Nanobody variants against a Paraburkholderia DUF1488 domain-containing protein

The surface that this nanobody covered on its target, a DUF1488 domain-containing protein from Paraburkholderia, ran from a helix across a largely nonpolar loop to strands bearing charged side chains. All structures and binding outcomes described here were computed predictions, and none was measured.

Target sequence: MDITFPPSVPQYDAQCYTLVFPVCVDGKRIECGITAEALEDHFGARSVRETDLVEAFDEHRHAIEDTAVTLIRATRGAPVLLHSGVFRVYGS

Starting binder: QLQLVESGGGLVQAGGSLRLSCTASGSAYSWGWFRQGPGKEREFVAYIWISSGKTYYADSVKGRFTISRDNAKNTLYLQMNSLKSEDTAVYYCAALGDDGGLEYVWGKGTRVTVSS

Residues are numbered sequentially along each chain, without an antibody numbering scheme. The target's helix presented Thr70, Leu71, Ala74 and Thr75, the loop ran from Arg76 to His83, and the strands supplied Asp13, Lys28 and Glu31. Each design was made from, and compared with, the best design up to that point, called the parent.

1. L96Y replaced binder Leu96, which sat early in CDR3 and rested against target Leu71 and His83. The thing to know about this edit is that it greatly weakened the predicted interaction. No reliable binding arrangement emerged, so there were no new contacts to examine. The larger, stiffer ring may have lacked room among its neighbours in this parent.

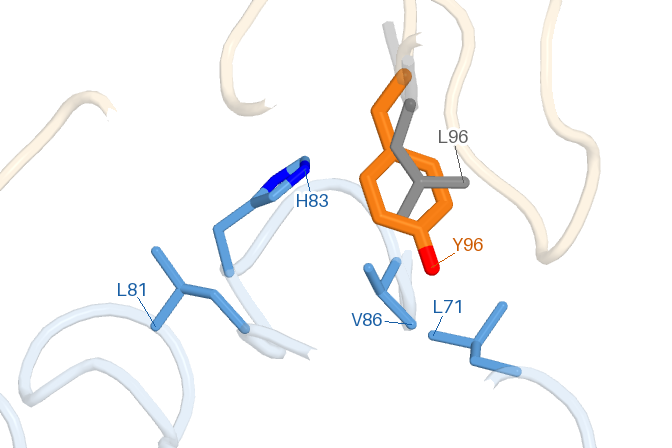
L96Y beside target Leu71, Leu81, His83 and Val86, with the old side chain gray, the new one orange and target residues blue. The close-ups each come from a single predicted structure, whose polar contacts are dashed; the text follows the consensus of the predictions, so the two can differ.

2. W49Q, G97N and L102F came together. Binder Trp49 had lain across target residues Glu31 to Gly33 and Pro79 to Leu81, hydrogen bonding to the Pro79 backbone. The backbone of binder Gly97 had bonded to target His83, and binder Leu102 had met target Thr70, Leu71 and Tyr90. Predicted binding after these edits: greatly reduced. The binder could not be placed with confidence. Losing the broad tryptophan ring was a plausible cause, although no design isolated it.

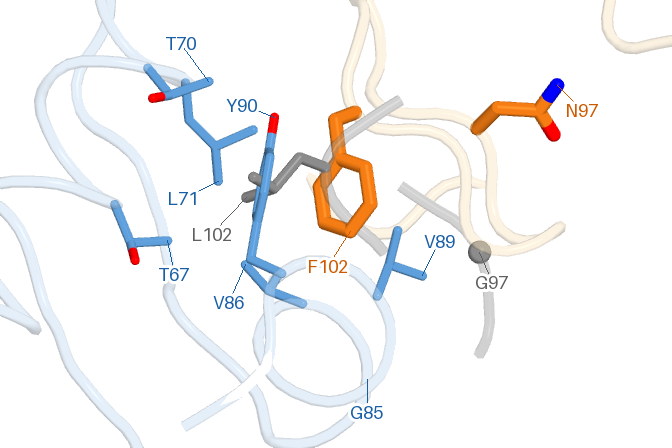
L102F and G97N near target Thr70, Leu71, Gly85, Val86 and Tyr90.

3. S51E added a negative charge in CDR2, where binder Ser51 had only grazed target Thr18, Thr35 and Leu81. There was reason to expect that it made binding neither stronger nor weaker, and the parent was kept. Glu51 lay near the like-charged target Glu37, but water at the rim of the interface may have softened the repulsion.

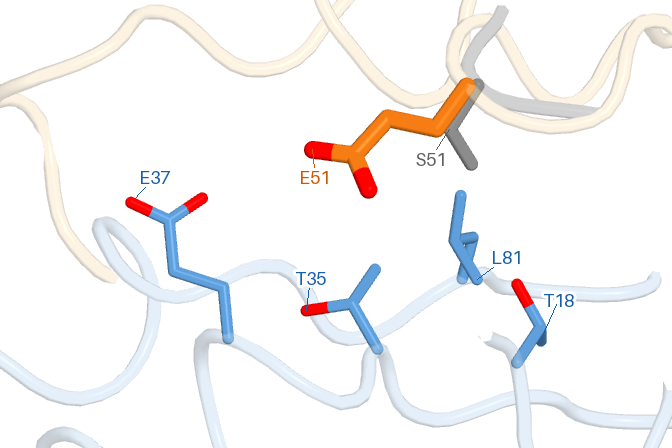
S51E with target Thr18, Thr35, Glu37 and Leu81.

4. Y29T, L96N and L102F altered three packing residues of the binder. Tyr29 had leaned on target His83, Leu96 on target Leu71 and His83, and Leu102 on target Thr70, Leu71 and Tyr90. Here is what the combination did: it sharply lowered predicted affinity. No dependable complex was obtained. A polar asparagine against Leu71 could have been costly, but its share could not be separated from the others.

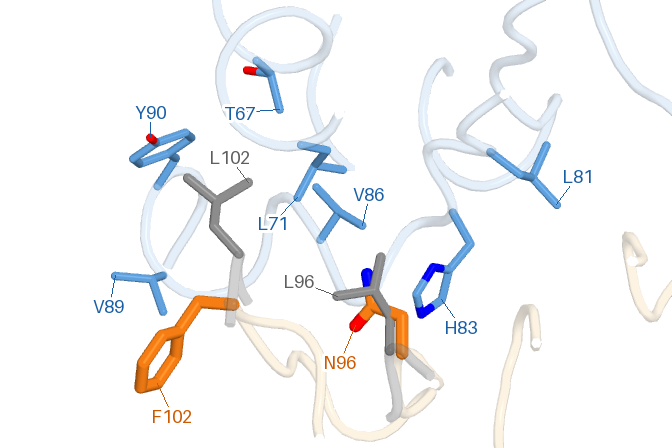
L102F and L96N, overlaid on the parent's pose, near target Leu71, His83, Val86 and Tyr90.

5. L96F put a phenyl ring where binder Leu96 had touched target Leu71 and His83. What happened to modelled binding was that it went down steeply, and the binder's position became uncertain. Since phenylalanine and tyrosine fared alike, the difficulty in this parent was probably the bulk of the ring and not tyrosine's hydroxyl.

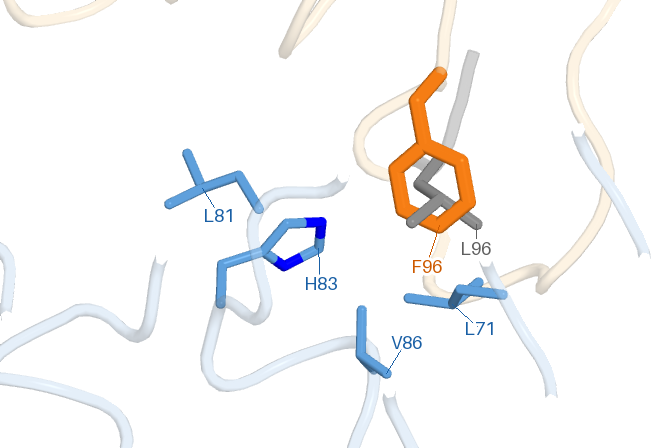
L96F among target Leu71, Leu81, His83 and Val86.

6. Y29L exchanged binder Tyr29, the CDR1 ring lying against target His83, for an aliphatic side chain. The point to know is that it left the predicted interaction about the same, so it was not carried forward. Leu29 still met His83, suggesting that this contact did not require a ring. Binder Ser30 lost its hydrogen bond to the target Leu81 backbone, and binder Tyr47 its contact with target Ala78, at no evident net cost.

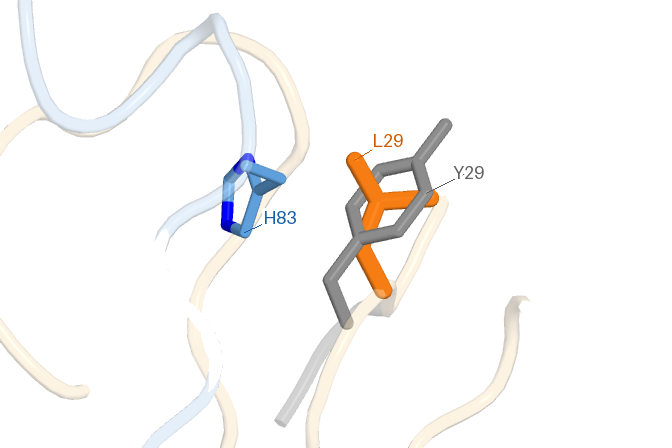
Y29L next to target His83.

7. S30Y, G101V and Y104I were combined. Binder Ser30 had hydrogen bonded to the backbone of target Leu81, Gly101 had brushed target Gly85, Val86 and Val89, and Tyr104 had covered target Leu71 and Thr75. Computed binding after the three edits: much reduced. There was no trustworthy pose to inspect. Enlarging two small residues close to the target may have crowded the interface, though the edit at 104 could also have contributed.

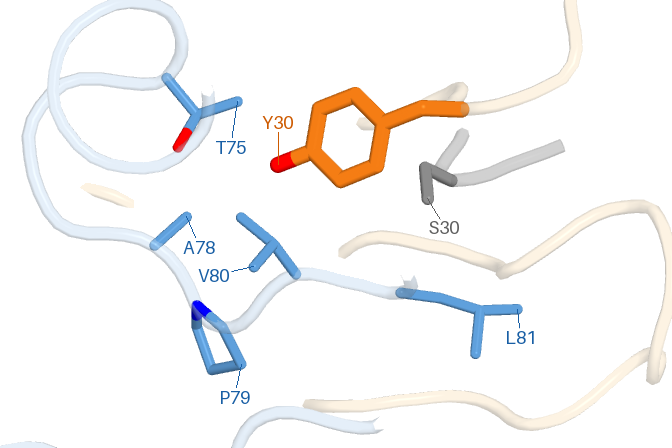
S30Y near target Thr75, Ala78, Pro79, Val80 and Leu81.

8. S51E, L96Y and Y104P were made together. Binder Ser51 had sat at the rim near target Thr18, Thr35 and Leu81, while Leu96 and Tyr104 had shared target Leu71, also reaching target His83 and Thr75 respectively. There was reason to expect stronger binding from this design, and it became the parent. Tyr96 now lay against Leu71 and Thr75, the former partners of Tyr104. Pro104 only skimmed target Ala74 and Thr75, Glu51 hardly reached target Cys16, and binder Ser30 lost its hydrogen bond. Given that L96Y alone had done badly and S51E alone had been neutral, shrinking residue 104 probably made room for the ring at 96.

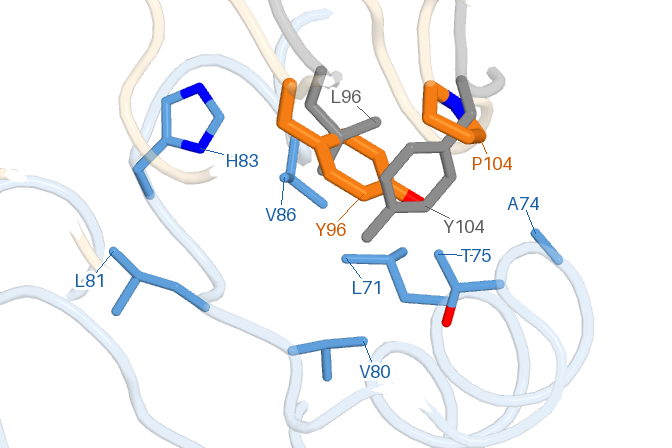
L96Y and Y104P with target Leu71, Ala74, Thr75 and His83.

9. Y96L restored leucine in the new parent, where binder Tyr96 had spanned target Leu71 and Thr75. Here is what the reversal did: it lowered predicted affinity by a wide margin. Leu96 reached only Leu71, although binder Pro104 settled onto target Ala74. The two positions appeared to be coupled: with Tyr104 gone, the helix seemed to need a large side chain from position 96.

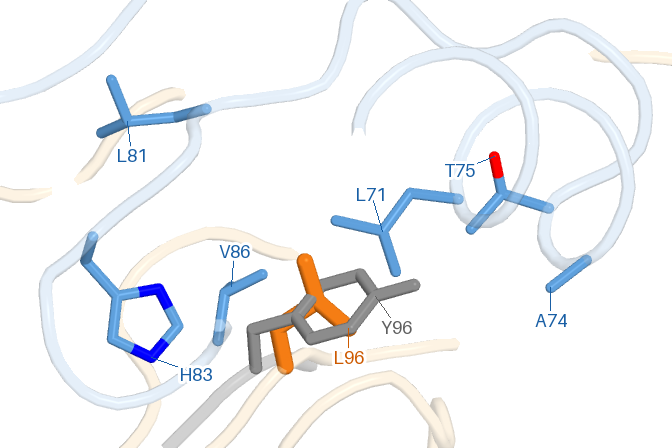
Y96L beside target Leu71, Ala74, Thr75 and His83.

10. E51M removed the charge of binder Glu51, which had made only a glancing contact with target Cys16. What happened to predicted binding was that it went down. Met51 touched Cys16 just as lightly, so the contacts did not explain the result. A polar side chain may simply have suited this peripheral position better.

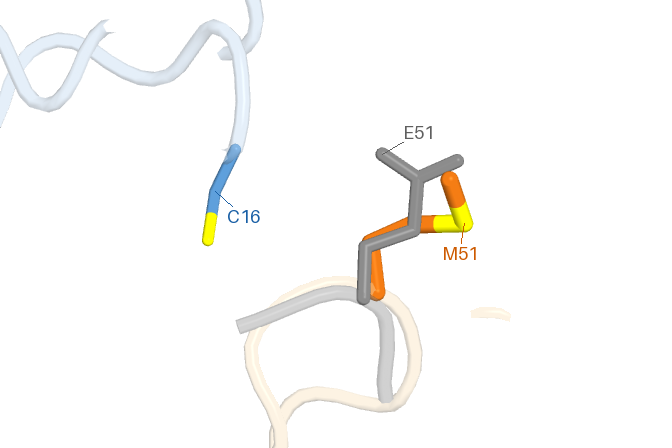
E51M near target Cys16.

11. L102V shortened binder Leu102, which in this parent rested on target Thr70 and Leu71. The thing to know here is that the modelled interaction was essentially left alone, and the parent stayed. Val102 kept both contacts, so a smaller branched hydrocarbon appeared sufficient for this part of the helix.

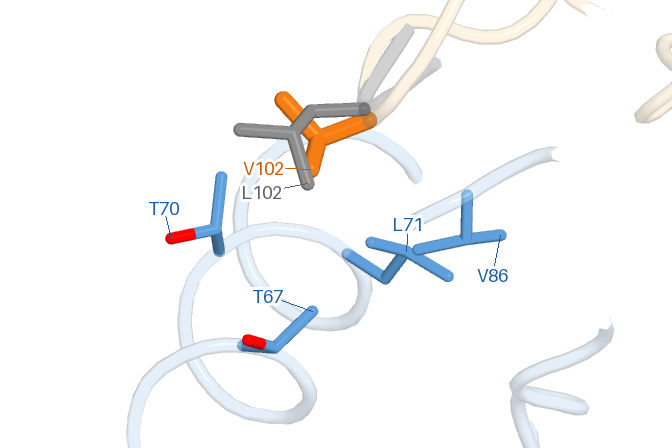
L102V with target Thr67, Thr70, Leu71 and Val86.

12. E51F, G97E and P104A formed one design. Binder Glu51 had lightly touched target Cys16, Pro104 had skimmed target Ala74 and Thr75, and the Gly97 backbone had hydrogen bonded to target His83. Expected binding after these edits: far weaker. No convincing placement was found. A side chain at 97 might have disturbed the backbone bond, and a nonpolar residue at 51 had already been unfavourable, but the cause remained unresolved.

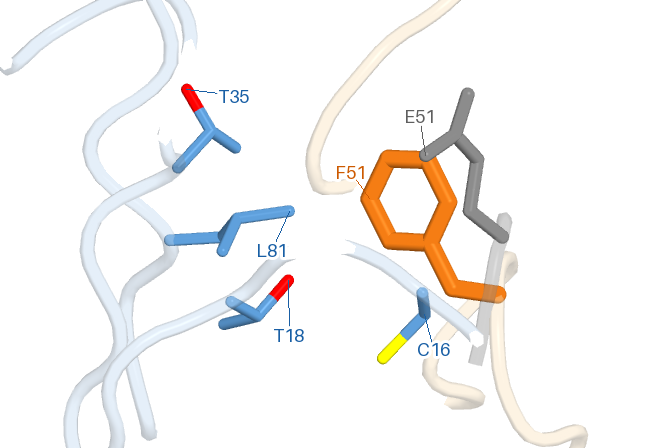
E51F, overlaid on the parent's pose, near target Cys16, Thr18, Thr35 and Leu81.

13. Y29D, D99S and G101N changed residues facing the end of the target loop and the short helix beyond it. Binder Tyr29 had contacted target His83, Asp99 had formed a salt bridge with target Arg88, and Gly101 had bonded backbone to backbone with target Gly85. There was reason to expect much weaker binding from this set. The complex was too uncertain to interpret. Each edit put a different contact at risk, and the effects may have accumulated.

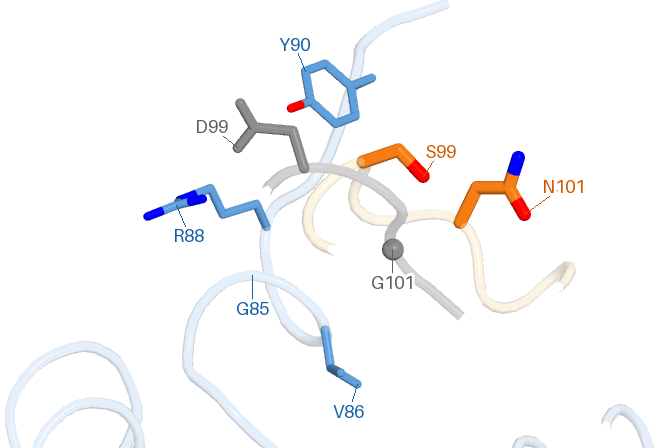
D99S and G101N beside target Gly85, Val86, Arg88 and Tyr90.

14. K54R kept the positive charge of binder Lys54 in CDR2, which in this parent scarcely reached target Asp13 and Glu31. Here is what the edit did: it raised predicted affinity, and the design became the parent. Arg54 formed salt bridges with both acids. Its longer reach and broad guanidinium group probably let it join two carboxylates that lysine's single amine could not readily span.

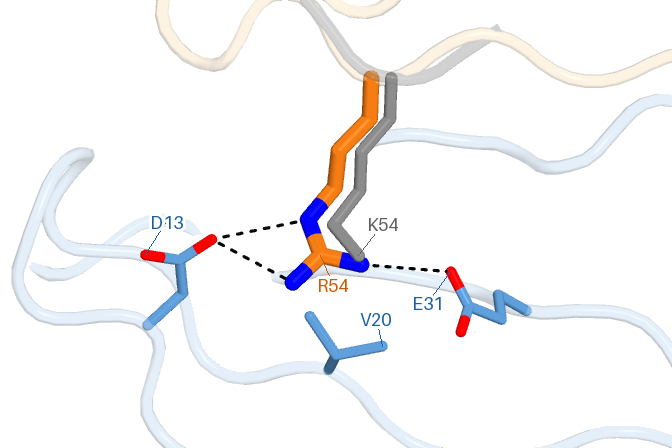
K54R with target Asp13, Val20 and Glu31.

15. Y96E placed an acid where binder Tyr96 had covered target Leu71 and Thr75. What happened to computed binding was that it fell a long way. Glu96 turned to target Val80 and Leu81, hydrogen bonding to the latter's backbone. Binder Trp49 gained target Val20 and Pro104 closed onto the helix, but binder Asp98 and Asp99 lost their bonds to target Arg88, and binder Leu102 left Leu71. The new contacts apparently could not repay the loss of nonpolar cover on Leu71 and the disturbance to CDR3.

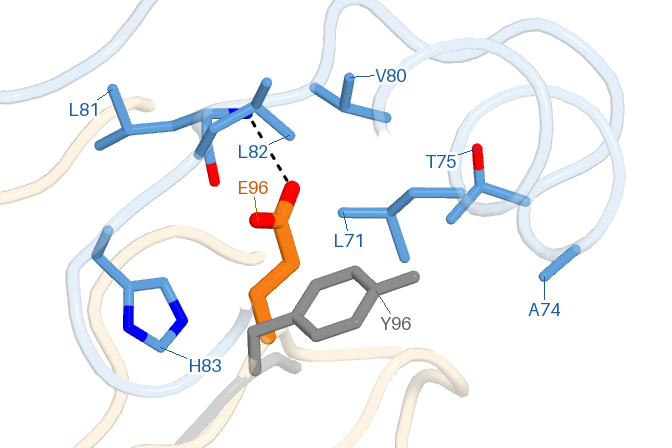
Y96E among target Leu71, Thr75, Val80, Leu81 and His83.

16. S52F enlarged binder Ser52, which had nestled against target Cys16. What matters about this edit is that it greatly weakened the predicted interaction. Phe52 made only faint contact with target Gln15 and Cys16, while binder Tyr47 lost target Ala78 and binder Asp99 lost its bridge to target Arg88. The ring probably did not fit where serine had, and may have shifted the binder.

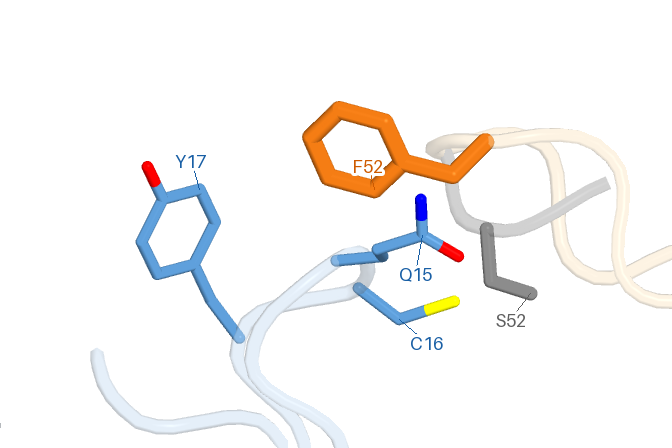
S52F next to target Gln15, Cys16 and Tyr17.

17. E103W introduced a large ring at binder Glu103, which had only brushed target Ala74. Predicted binding after the edit: about unchanged, and the parent was retained. Trp103 did lie against target Thr70 and Ala74. The added packing may have been too shallow to outweigh the cost of a partly exposed nonpolar group.

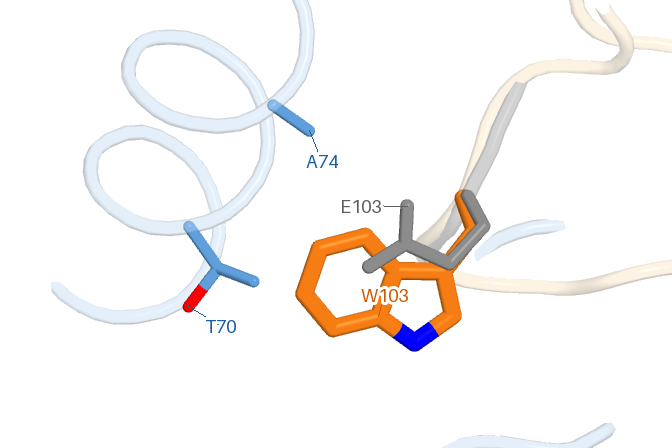
E103W with target Thr70 and Ala74.

18. W31M replaced binder Trp31, a CDR1 residue with no consistent target contact. There was reason to expect that it made binding stronger, and the edit was kept. Met31 had no lasting contact with the target either, but binder Trp49 gained target Val20, while binder Asp99 lost its salt bridge to target Arg88. Direct contacts did not explain the gain; a smaller, flexible residue may have let the neighbouring loops settle differently.

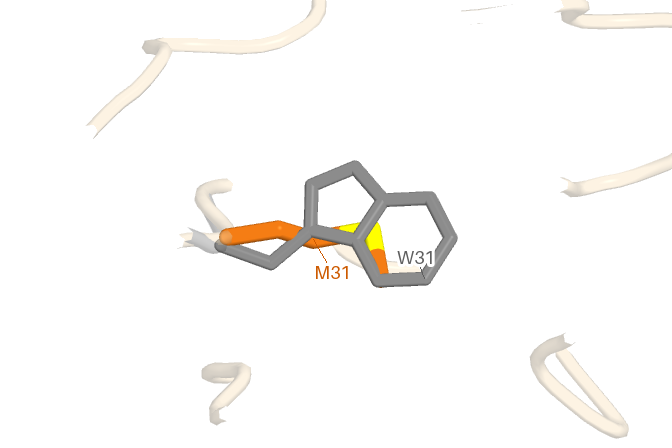
W31M in the binder, with no target residue near enough to be drawn.

19. S52D, G100L and P104L were applied together. Binder Ser52 had rested on target Cys16, Gly100 had grazed target Gly85 and Arg88, and Pro104 had skimmed target Ala74 and Thr75. Here is what these edits did: they greatly lowered modelled affinity. Asp52 kept Cys16 and hydrogen bonded to target Thr18, but sat near the like charge of target Asp13. Leu100 found no steady partner, Leu104 met Thr75, and binder Leu102 gained target Tyr90. Binder Phe34 lost target Ala78, and binder Trp49 lost both target Val20 and its bond to the target Pro79 backbone. Repulsion at 52 or crowding of binder Tyr96 by Leu104 could have been responsible, but neither was isolated.

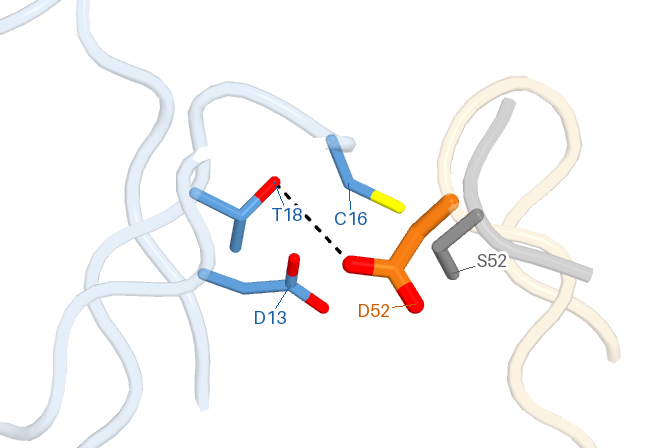
S52D beside target Asp13, Cys16 and Thr18.

The best of the series was design 18, carrying W31M, S51E, K54R, L96Y and Y104P. Its predicted binding was far better than that of the start, and its interface was modelled with confidence.

Final binder: QLQLVESGGGLVQAGGSLRLSCTASGSAYSMGWFRQGPGKEREFVAYIWIESGRTYYADSVKGRFTISRDNAKNTLYLQMNSLKSEDTAVYYCAAYGDDGGLEPVWGKGTRVTVSS

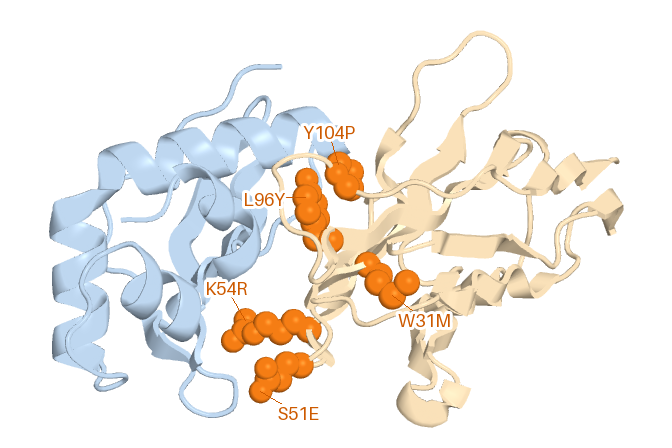
The whole final complex, with the target pale blue, the binder pale orange and the side chains that differ from the start as orange spheres.

The predictions favoured a binder that covered the target's loop and helix with nonpolar side chains and met the charges around them. Binder Trp49 lay between the target strands and Pro79 to Leu81, with binder Phe34, Phe44, Tyr47 and Tyr56 gathered around target Ala78 and Pro79, although none of these was edited alone. Target Leu71 and Thr75 were best served by a single aromatic ring, preferably binder Tyr96 with the compact Pro104 beside it. Arginine at binder position 54 suited target Asp13 and Glu31, and binder Glu41 and Asp59 paired with target Arg76 and Lys28.

Elsewhere on the binder, the predictions favoured methionine over tryptophan at 31, a polar residue at 51 and a small neutral one at 52. Glycine remained at 97 and 101, whose backbones bonded to the target, though replacements were tried only in combination. Leucine at 29, valine at 102 and tryptophan at 103 were tolerated without gain, and the best design did without the Asp99 salt bridge. The changes to avoid were rings at both 96 and 104, leucine or an acid at 96 once 104 was proline, a bulky residue at 52 and, less certainly, a negative charge beside target Asp13.